User: How can a small protein grip an exposed strand edge, where backbone groups need hydrogen-bond partners and the surrounding side chains mix hydrophobic surface with charge? The target is a NUDIX hydrolase from Sphingobacteriaceae, possibly one domain of it, and the design is an 81-residue minibinder.

Target: MQNYNIYINEKALIITSVVNNQVEKAQIIDGQHFDLSKFYDEILERKEDHFYILSDNPEETFNELTKTVKIIEAAGGLVESAKETFLFIKRLGKWDLPKGKLEEDEVIEETAVREVEEECGVVVNKLNQKITDTYHMYKMKDQVILKITYWYSMSVDEETELTPQTEEDITEARWLGKSEWSMVFENTYPSILEVLKKSGATN

Starting binder: GRKVTVRVPVTSDDLSEILRAIARAIRAAAREHPELADLLSIEVDLREVARAAEEGTPVTVTVINEDGTETEVELRLERVS

Computed backbone of the complex, before any changes:
């Protein structure tokens, strides 16, 4: 069953049909009178990190709730080399994956590849399968924005020298083997953890 | 303050269905209980709710309002056919 995890800093609003009973305490939200834009301000003052909206149809609920916020779309990728290393960037002090906003009239898959190539200075040899979408919210100029990022698996034939796009605040780009991912897990965004998990690469 | 008791019709053994029924029942009760009118979230102990539903015993949850104030609510989980 599909979940919609909407991240706000380290917190999450989880729209789902099933609660995991291994969690001891849960914050349950009645989604019927829920205002997502108002929730953004309220959640930041709470000590709890995870909030649940239980729905028989999480997709329908997500679509209804997000009508009230401005949506910005982005695309990016998890790039694997033939040496089983993966391309990560470091931006604003945290590990991240390359991604960027869709341009007008751009096909999503083209955005994903273009942003990877621009931000890291690589040539993607193959666009592989869709991994997942991720959702996070932020506020800009008093407007609450939902960013939807479309994530794809990608391959390069060989590791090349990386040229991080410093004008995008990317200070580092690296090829990391899975044995090095502990440093990523310790200093990344919740949405990136989701991408890595859903890619199957953390198994 | 005053203890609020809410009767919750339960038609399923599925915990997620029970939790949805709880949320609906508390929202409906809010029309008669001003301390519930600004409900933001309901804090539940999932094992206690599951046990209460199985045993037919009351369970207490905490309603948390938008301003952070809290009200304890006693749930009476009632099987219906």
């Amino acid at each position: 069953m599909q979940n919609y995890n909407i991240y706000i800093n380290e917190k999450a609003l989880i729209i789902t049909s099933v609660v995991n009973n291994q969690v001891e305490k849960a914050q349950i939200i009645d989604g019927q009178h829920f205002d997502l834009s108002k929730f953004y301000d309220e959640i930041l003052e709470r000590k709890e990190d995870h909030f649940y909206i239980l729905s028989d149809n999480p997709e329908e609920t997500f679509n209804e709730l997000t009508k009230t916020v401005k949506i910005i779309e982005a695309a990016g990728g998890l790039v694997e080399s033939a040496k089983e290393t993966f391309l990560f960037i470091k931006r604003l002090g945290k590990w991240d994956l390359p991604k960027g906003k869709l341009e007008e009239d751009e096909v999503i898959e083209e955005t994903a590849v273009r942003e990877v190539e621009e931000e890291c200075g690589v040539v993607v040899n193959k666009l592989n399968q869709k991994i997942t979408d991720t959702y996070h919210m932020y506020k800009m100029k008093d407007q609450v924005i939902l960013k939807i990022t479309y994530w794809y698996s990608m391959s390069v034939d060989e590791e090349t020298e990386l040229t991080p796009q410093t004008e995008e605040d990317i200070t580092e780009a690296r090829w990391l083997g899975k044995s090095e991912w502990s440093m990523v897990f310790e200093n990344t965004y919740p949405s990136i953890l989701e991408v890595l998990k859903k890619s199957g690469a953390t198994n | 303050g005053r203890k609020v008791t809410v009767r919750v019709p339960v038609t399923s053994d599925d915990l997620s269905e029970i939790l949805r029924a709880i949320a609906r029942a508390i929202r409906a009760a809010a029309r008669e209980h001003p301390e519930l009118a600004d409900l933001l979230s309901i804090e539940v102990d999932l094992r206690e709710v599951a046990r209460a539903a199985e045993e037919g015993t009351p369970v207490t949850v905490t309603v948390i309002n938008e301003d952070g104030t809290e009200t304890e609510v006693e749930l009476r989980l009632e099987r219906v056919s």

Advisor: The binder lays its second strand along that edge, pairing the backbones of its I42 and V44 with target I28 and A26. From its first helix, L19 rests against target V19 and L54, while R20 and R27 form salt bridges with target D56 and D30. Every structure and binding effect described here is computed, not measured. Each variant is compared with the parent, the best design so far.

User: What does S41->Y do in the binder's second strand?

Advisor: Predicted binding is essentially unchanged, so the parent stays. Serine hydrogen-bonds to target Q27 and touches F51. Tyrosine lies against target Q27, I29 and F51 and hydrogen-bonds to E48, apparently an even trade.

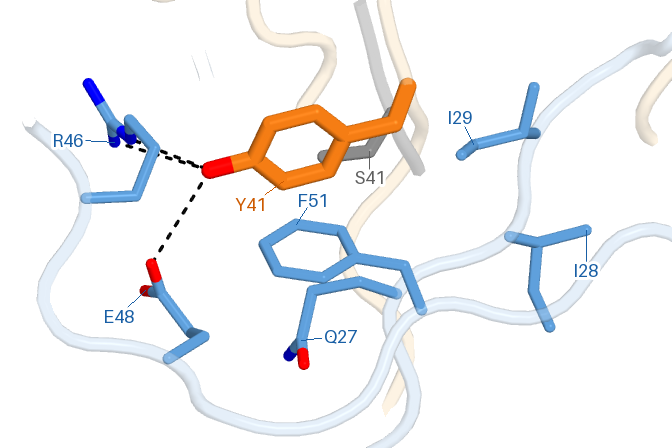
S41->Y near target Q27, I29, E48 and F51, with the old side chain gray, the new one orange and target residues blue. The close-ups each come from a single predicted structure, whose polar contacts are dashed; the text goes by what most predictions agree on, which may be fewer bonds.

User: And S41->A?

Advisor: This variant ranks far worse and is dropped. No reliable bound arrangement emerges, so its contacts are unknown. Serine and tyrosine both have a hydroxyl that alanine lacks, which suggests that side-chain hydrogen bonding matters here.

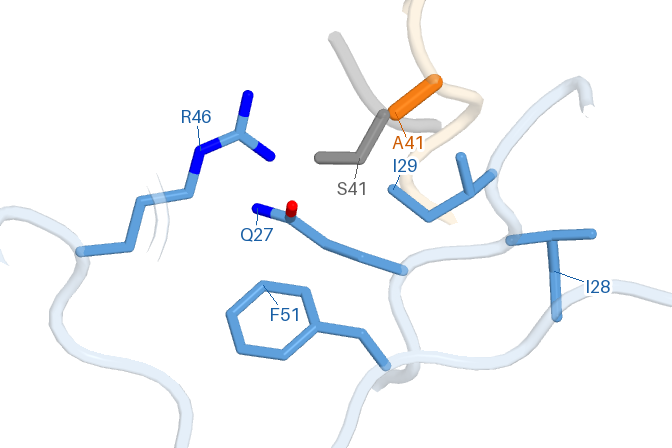
S41->A with target Q27, I29, R46 and F51.

User: What about E43->Y, further along that strand?

Advisor: Predicted affinity decreases, and glutamate stays. It contacts target K25 and hydrogen-bonds to Q27, though it sits near the like charge of target E48. Tyrosine hydrogen-bonds to E48 instead. Relieving the repulsion may not repay the loss of the Q27 bond and of a negative charge near K25.

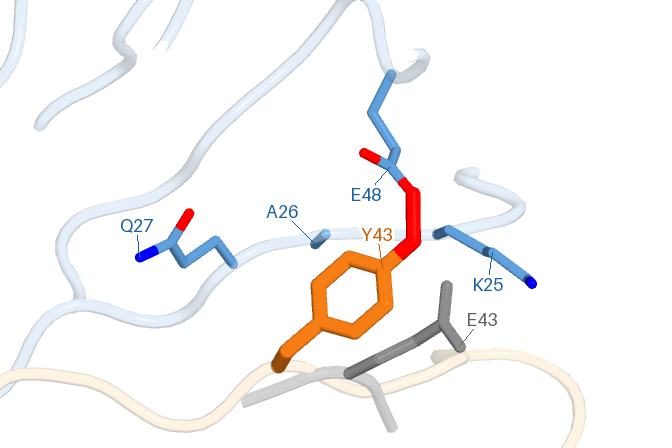
E43->Y beside target K25, A26, Q27 and E48.

User: How does D45->W fare?

Advisor: It ranks far lower and is discarded. This second-strand aspartate only grazes target E24 and K25, and the tryptophan variant cannot be placed on the target with confidence. A bulky ring may suit these charged surroundings poorly, but the contacts do not establish a cause.

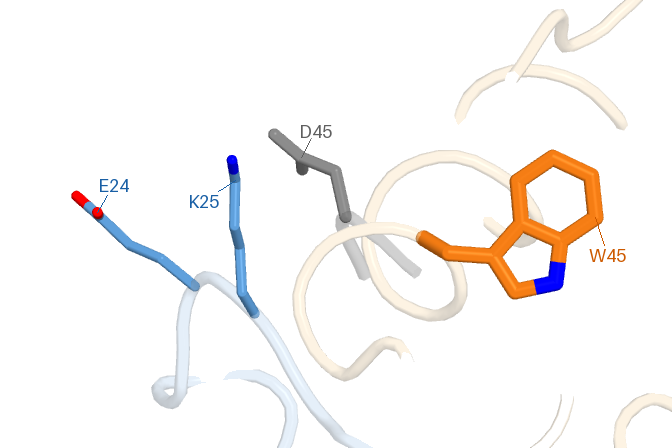
D45->W laid onto the parent's pose, near target E24 and K25.

User: What happens with L46->F, in the binder's second helix?

Advisor: Predicted binding is improved, and this variant becomes the parent. Leucine touches target A26 and makes a backbone hydrogen bond with E24. Phenylalanine reaches target V19, N21, V23, A26 and I28, and the backbone bond shifts to V23. The ring plausibly covers this largely hydrophobic patch better. Binder L19 also gains contact with target I28.

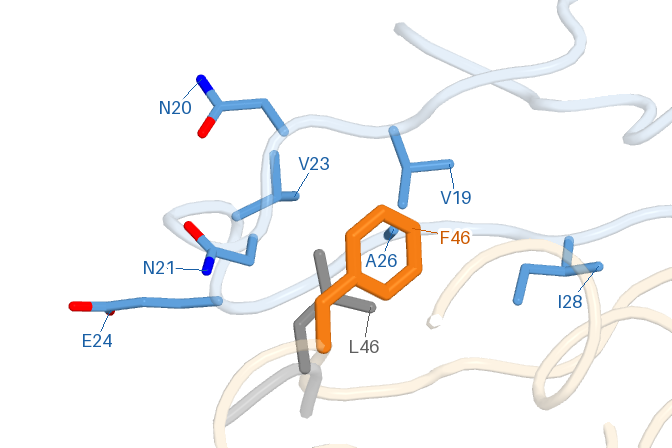
L46->F among target V19, N21, V23, E24, A26 and I28.

User: Does R20->K in the first helix change anything?

Advisor: It ranks about the same, so arginine remains. Both side chains lie against target L54 and form a salt bridge with D56, suggesting that either long, positively charged residue serves.

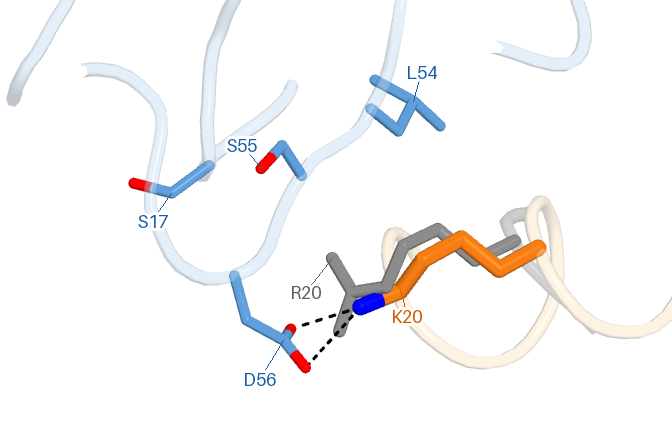
R20->K with target S17, L54, S55 and D56.

User: What about V44->I in the pairing strand?

Advisor: The mutation is predicted to diminish binding and is not kept. Both residues pair with the backbone of target A26 and touch I28, so their own contacts do not explain it. Binder L19 loses its contact with target I28, hinting at disturbed packing nearby.

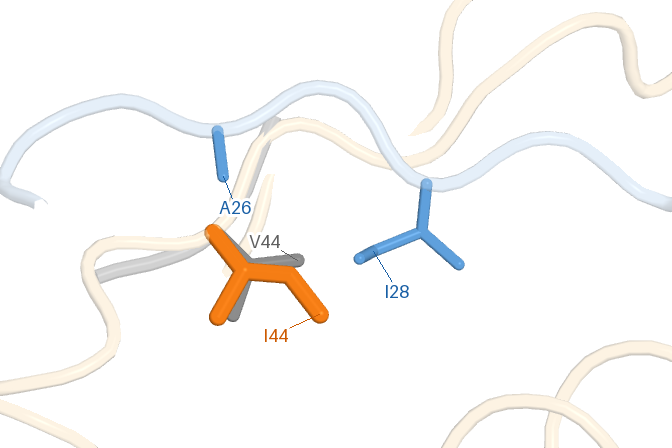
V44->I next to target A26 and I28.

User: And the shorter acid, E43->D?

Advisor: It ranks worse, leaving the parent in place. Aspartate keeps the hydrogen bond to target Q27, adds a salt bridge with K25 and no longer sits close to E48. Those contacts look favorable and leave the result unexplained, but negative charge alone is evidently insufficient.

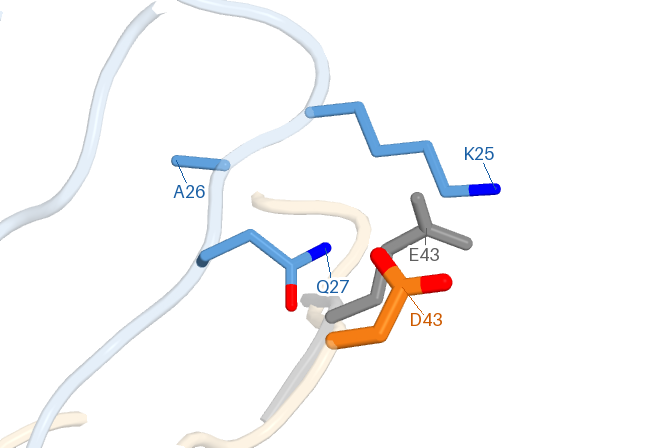
E43->D beside target K25, A26 and Q27.

User: What does N65->E do in the binder's third strand?

Advisor: Predicted binding is reduced, so asparagine stays. Neither residue touches the target consistently. Added negative charge might be unfavorable near an acidic target, or might affect the binder's fold, but no direct contact accounts for the loss.

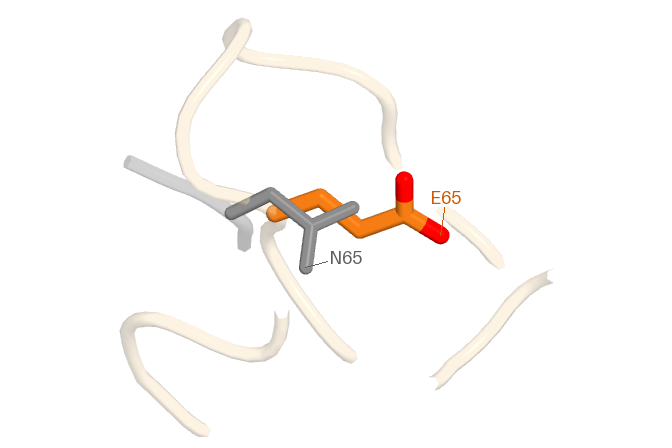
N65->E, with no target residue close enough to be drawn.

User: How does F46->V compare?

Advisor: Predicted affinity holds about level, and the parent keeps phenylalanine. Valine contacts target V23 and E24 and bonds to the E24 backbone, giving up the ring's reach to V19, N21, A26 and I28. Since a small residue does about as well, coverage alone cannot explain phenylalanine's advantage over leucine. Shape and local fit may also matter.

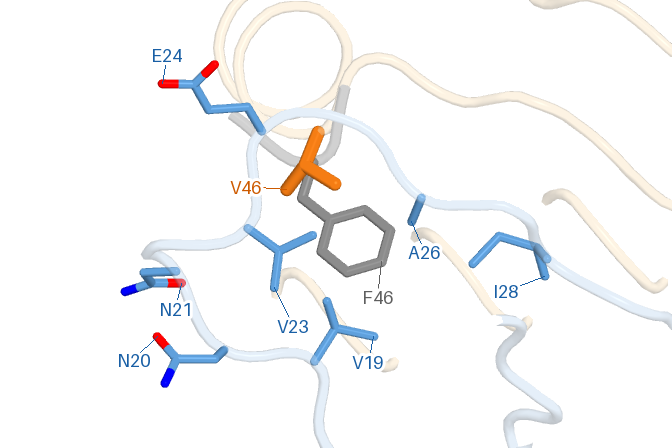
F46->V among target V19, N21, V23, E24, A26 and I28.

User: What comes of V44->Y?

Advisor: The variant ranks roughly level with the parent and is not adopted. Tyrosine preserves valine's backbone bond to target A26 and its contact with I28. Elsewhere, binder L40 gains a backbone bond with target D30 while binder E43 loses its bond to target Q27, changes that may offset each other.

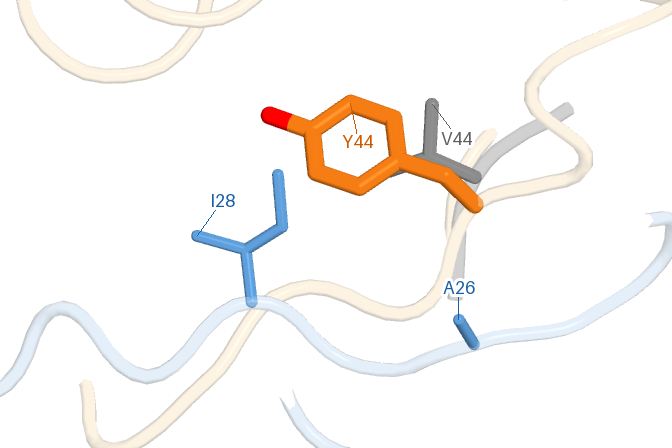
V44->Y next to target A26 and I28.

User: And V44->W?

Advisor: Predicted affinity decreases sharply, so valine stays. The model finds no dependable complex in which to check the contacts with target A26 and I28. Tryptophan may fit poorly beside the paired strands. With tyrosine tolerated and isoleucine penalized, shape seems a likelier cause than size alone.

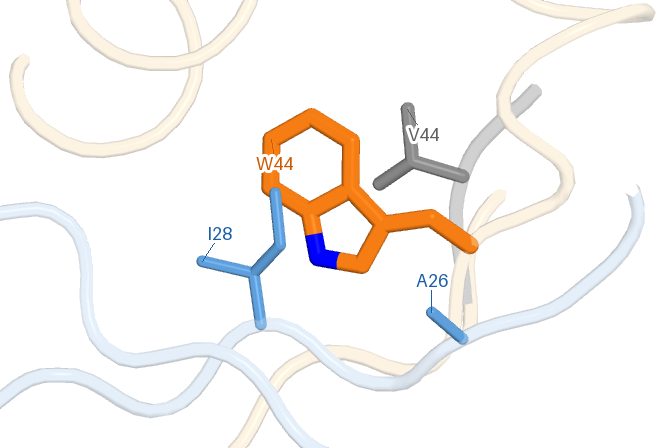
V44->W with target A26 and I28.

User: What about L40->V, at the start of the second strand?

Advisor: It ranks lower and is set aside. In the parent, leucine only brushes target I28, I29, E42 and R46. Valine gains a backbone hydrogen bond with target D30, but binder L19 loses contact with target L54. That lost hydrophobic packing may outweigh the new bond.

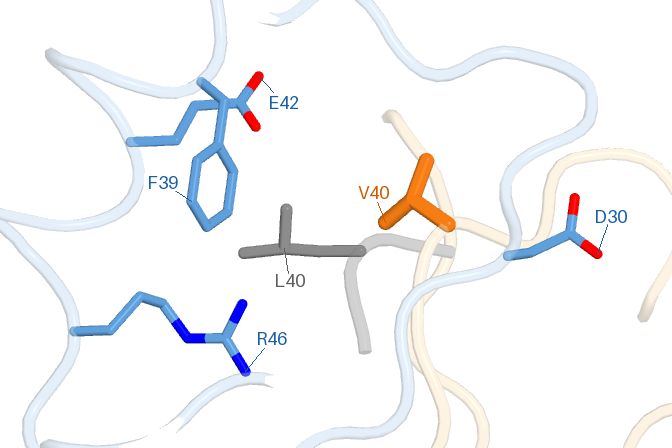
L40->V near target D30, F39, E42 and R46.

User: What does A23->L do in the first helix?

Advisor: This mutation is predicted to boost binding and joins F46 in the new parent. Alanine scarcely reaches target I28, whereas leucine rests against target D30. Binder L39 also meets D30, and binder L40 pairs with its backbone, while binder L15 moves from target V19 and N21 to Q22. The larger side chain may fill a gap and help seat this end of the strand.

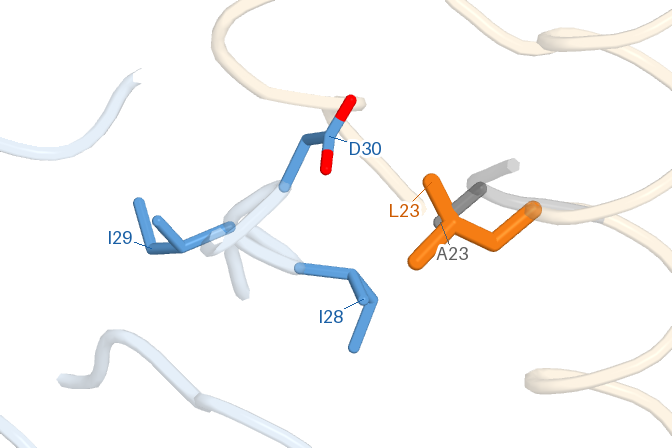
A23->L beside target I28, I29 and D30.

User: How does S41->A fare on this parent?

Advisor: It ranks far worse, and serine is retained. Here serine hydrogen-bonds to target Q27 and R46 and lies against Q27 and I29. Alanine keeps only the I29 contact, and binder L23 loses touch with target D30. This supports the inference that the position needs a hydrogen-bonding side chain.

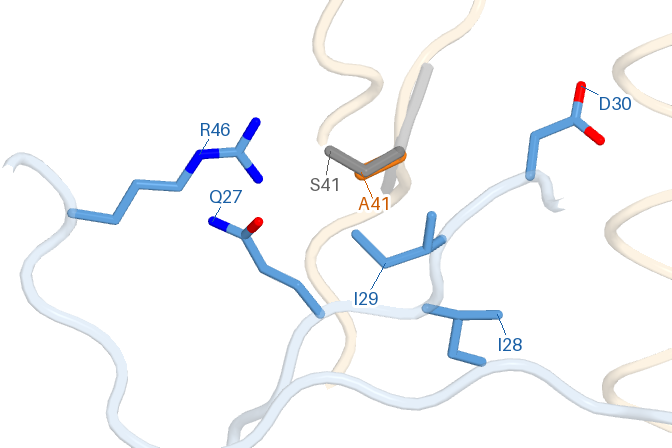
S41->A with target Q27, I29, D30 and R46.

User: Which design ranks highest overall?

Advisor: The one carrying A23->L + L46->F. It ranks far better than the start, and its interface is predicted with confidence.

Final binder: GRKVTVRVPVTSDDLSEILRAILRAIRAAAREHPELADLLSIEVDFREVARAAEEGTPVTVTVINEDGTETEVELRLERVS

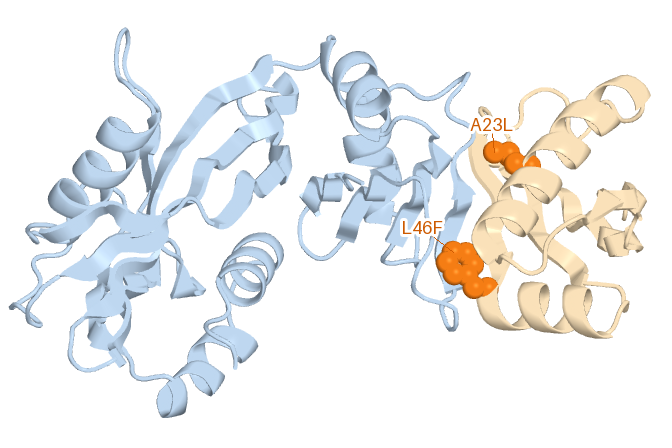
The final complex, with the target pale blue, the binder pale orange and the side chains from A23->L + L46->F as orange spheres.

User: So what does this target want from a binder?

Advisor: The predictions favor a paired strand, with the backbones of binder L40, I42 and V44 bonded to target D30, I28 and A26. Binder F46 and R47 extend that pairing to target E24 and Q22.

Around it, they favor leucine over alanine at binder position 23, and phenylalanine at 46 against target V19, A26, I28 and Y52, although valine ranks similarly there. Binder position 41 appears to need a hydroxyl, from serine or tyrosine. Positive side chains meet the target's acids, with arginine or lysine at binder position 20 facing D56, and binder R27, never varied, facing D30.

In the binder, the predictions argue most strongly against alanine at 41 and tryptophan at 44 or 45. They also prefer L40 to valine, E43 to tyrosine or aspartate, V44 to isoleucine and N65 to glutamate. Along the pairing strand, even a conservative mutation that adds a hydrogen bond or salt bridge can reduce predicted binding.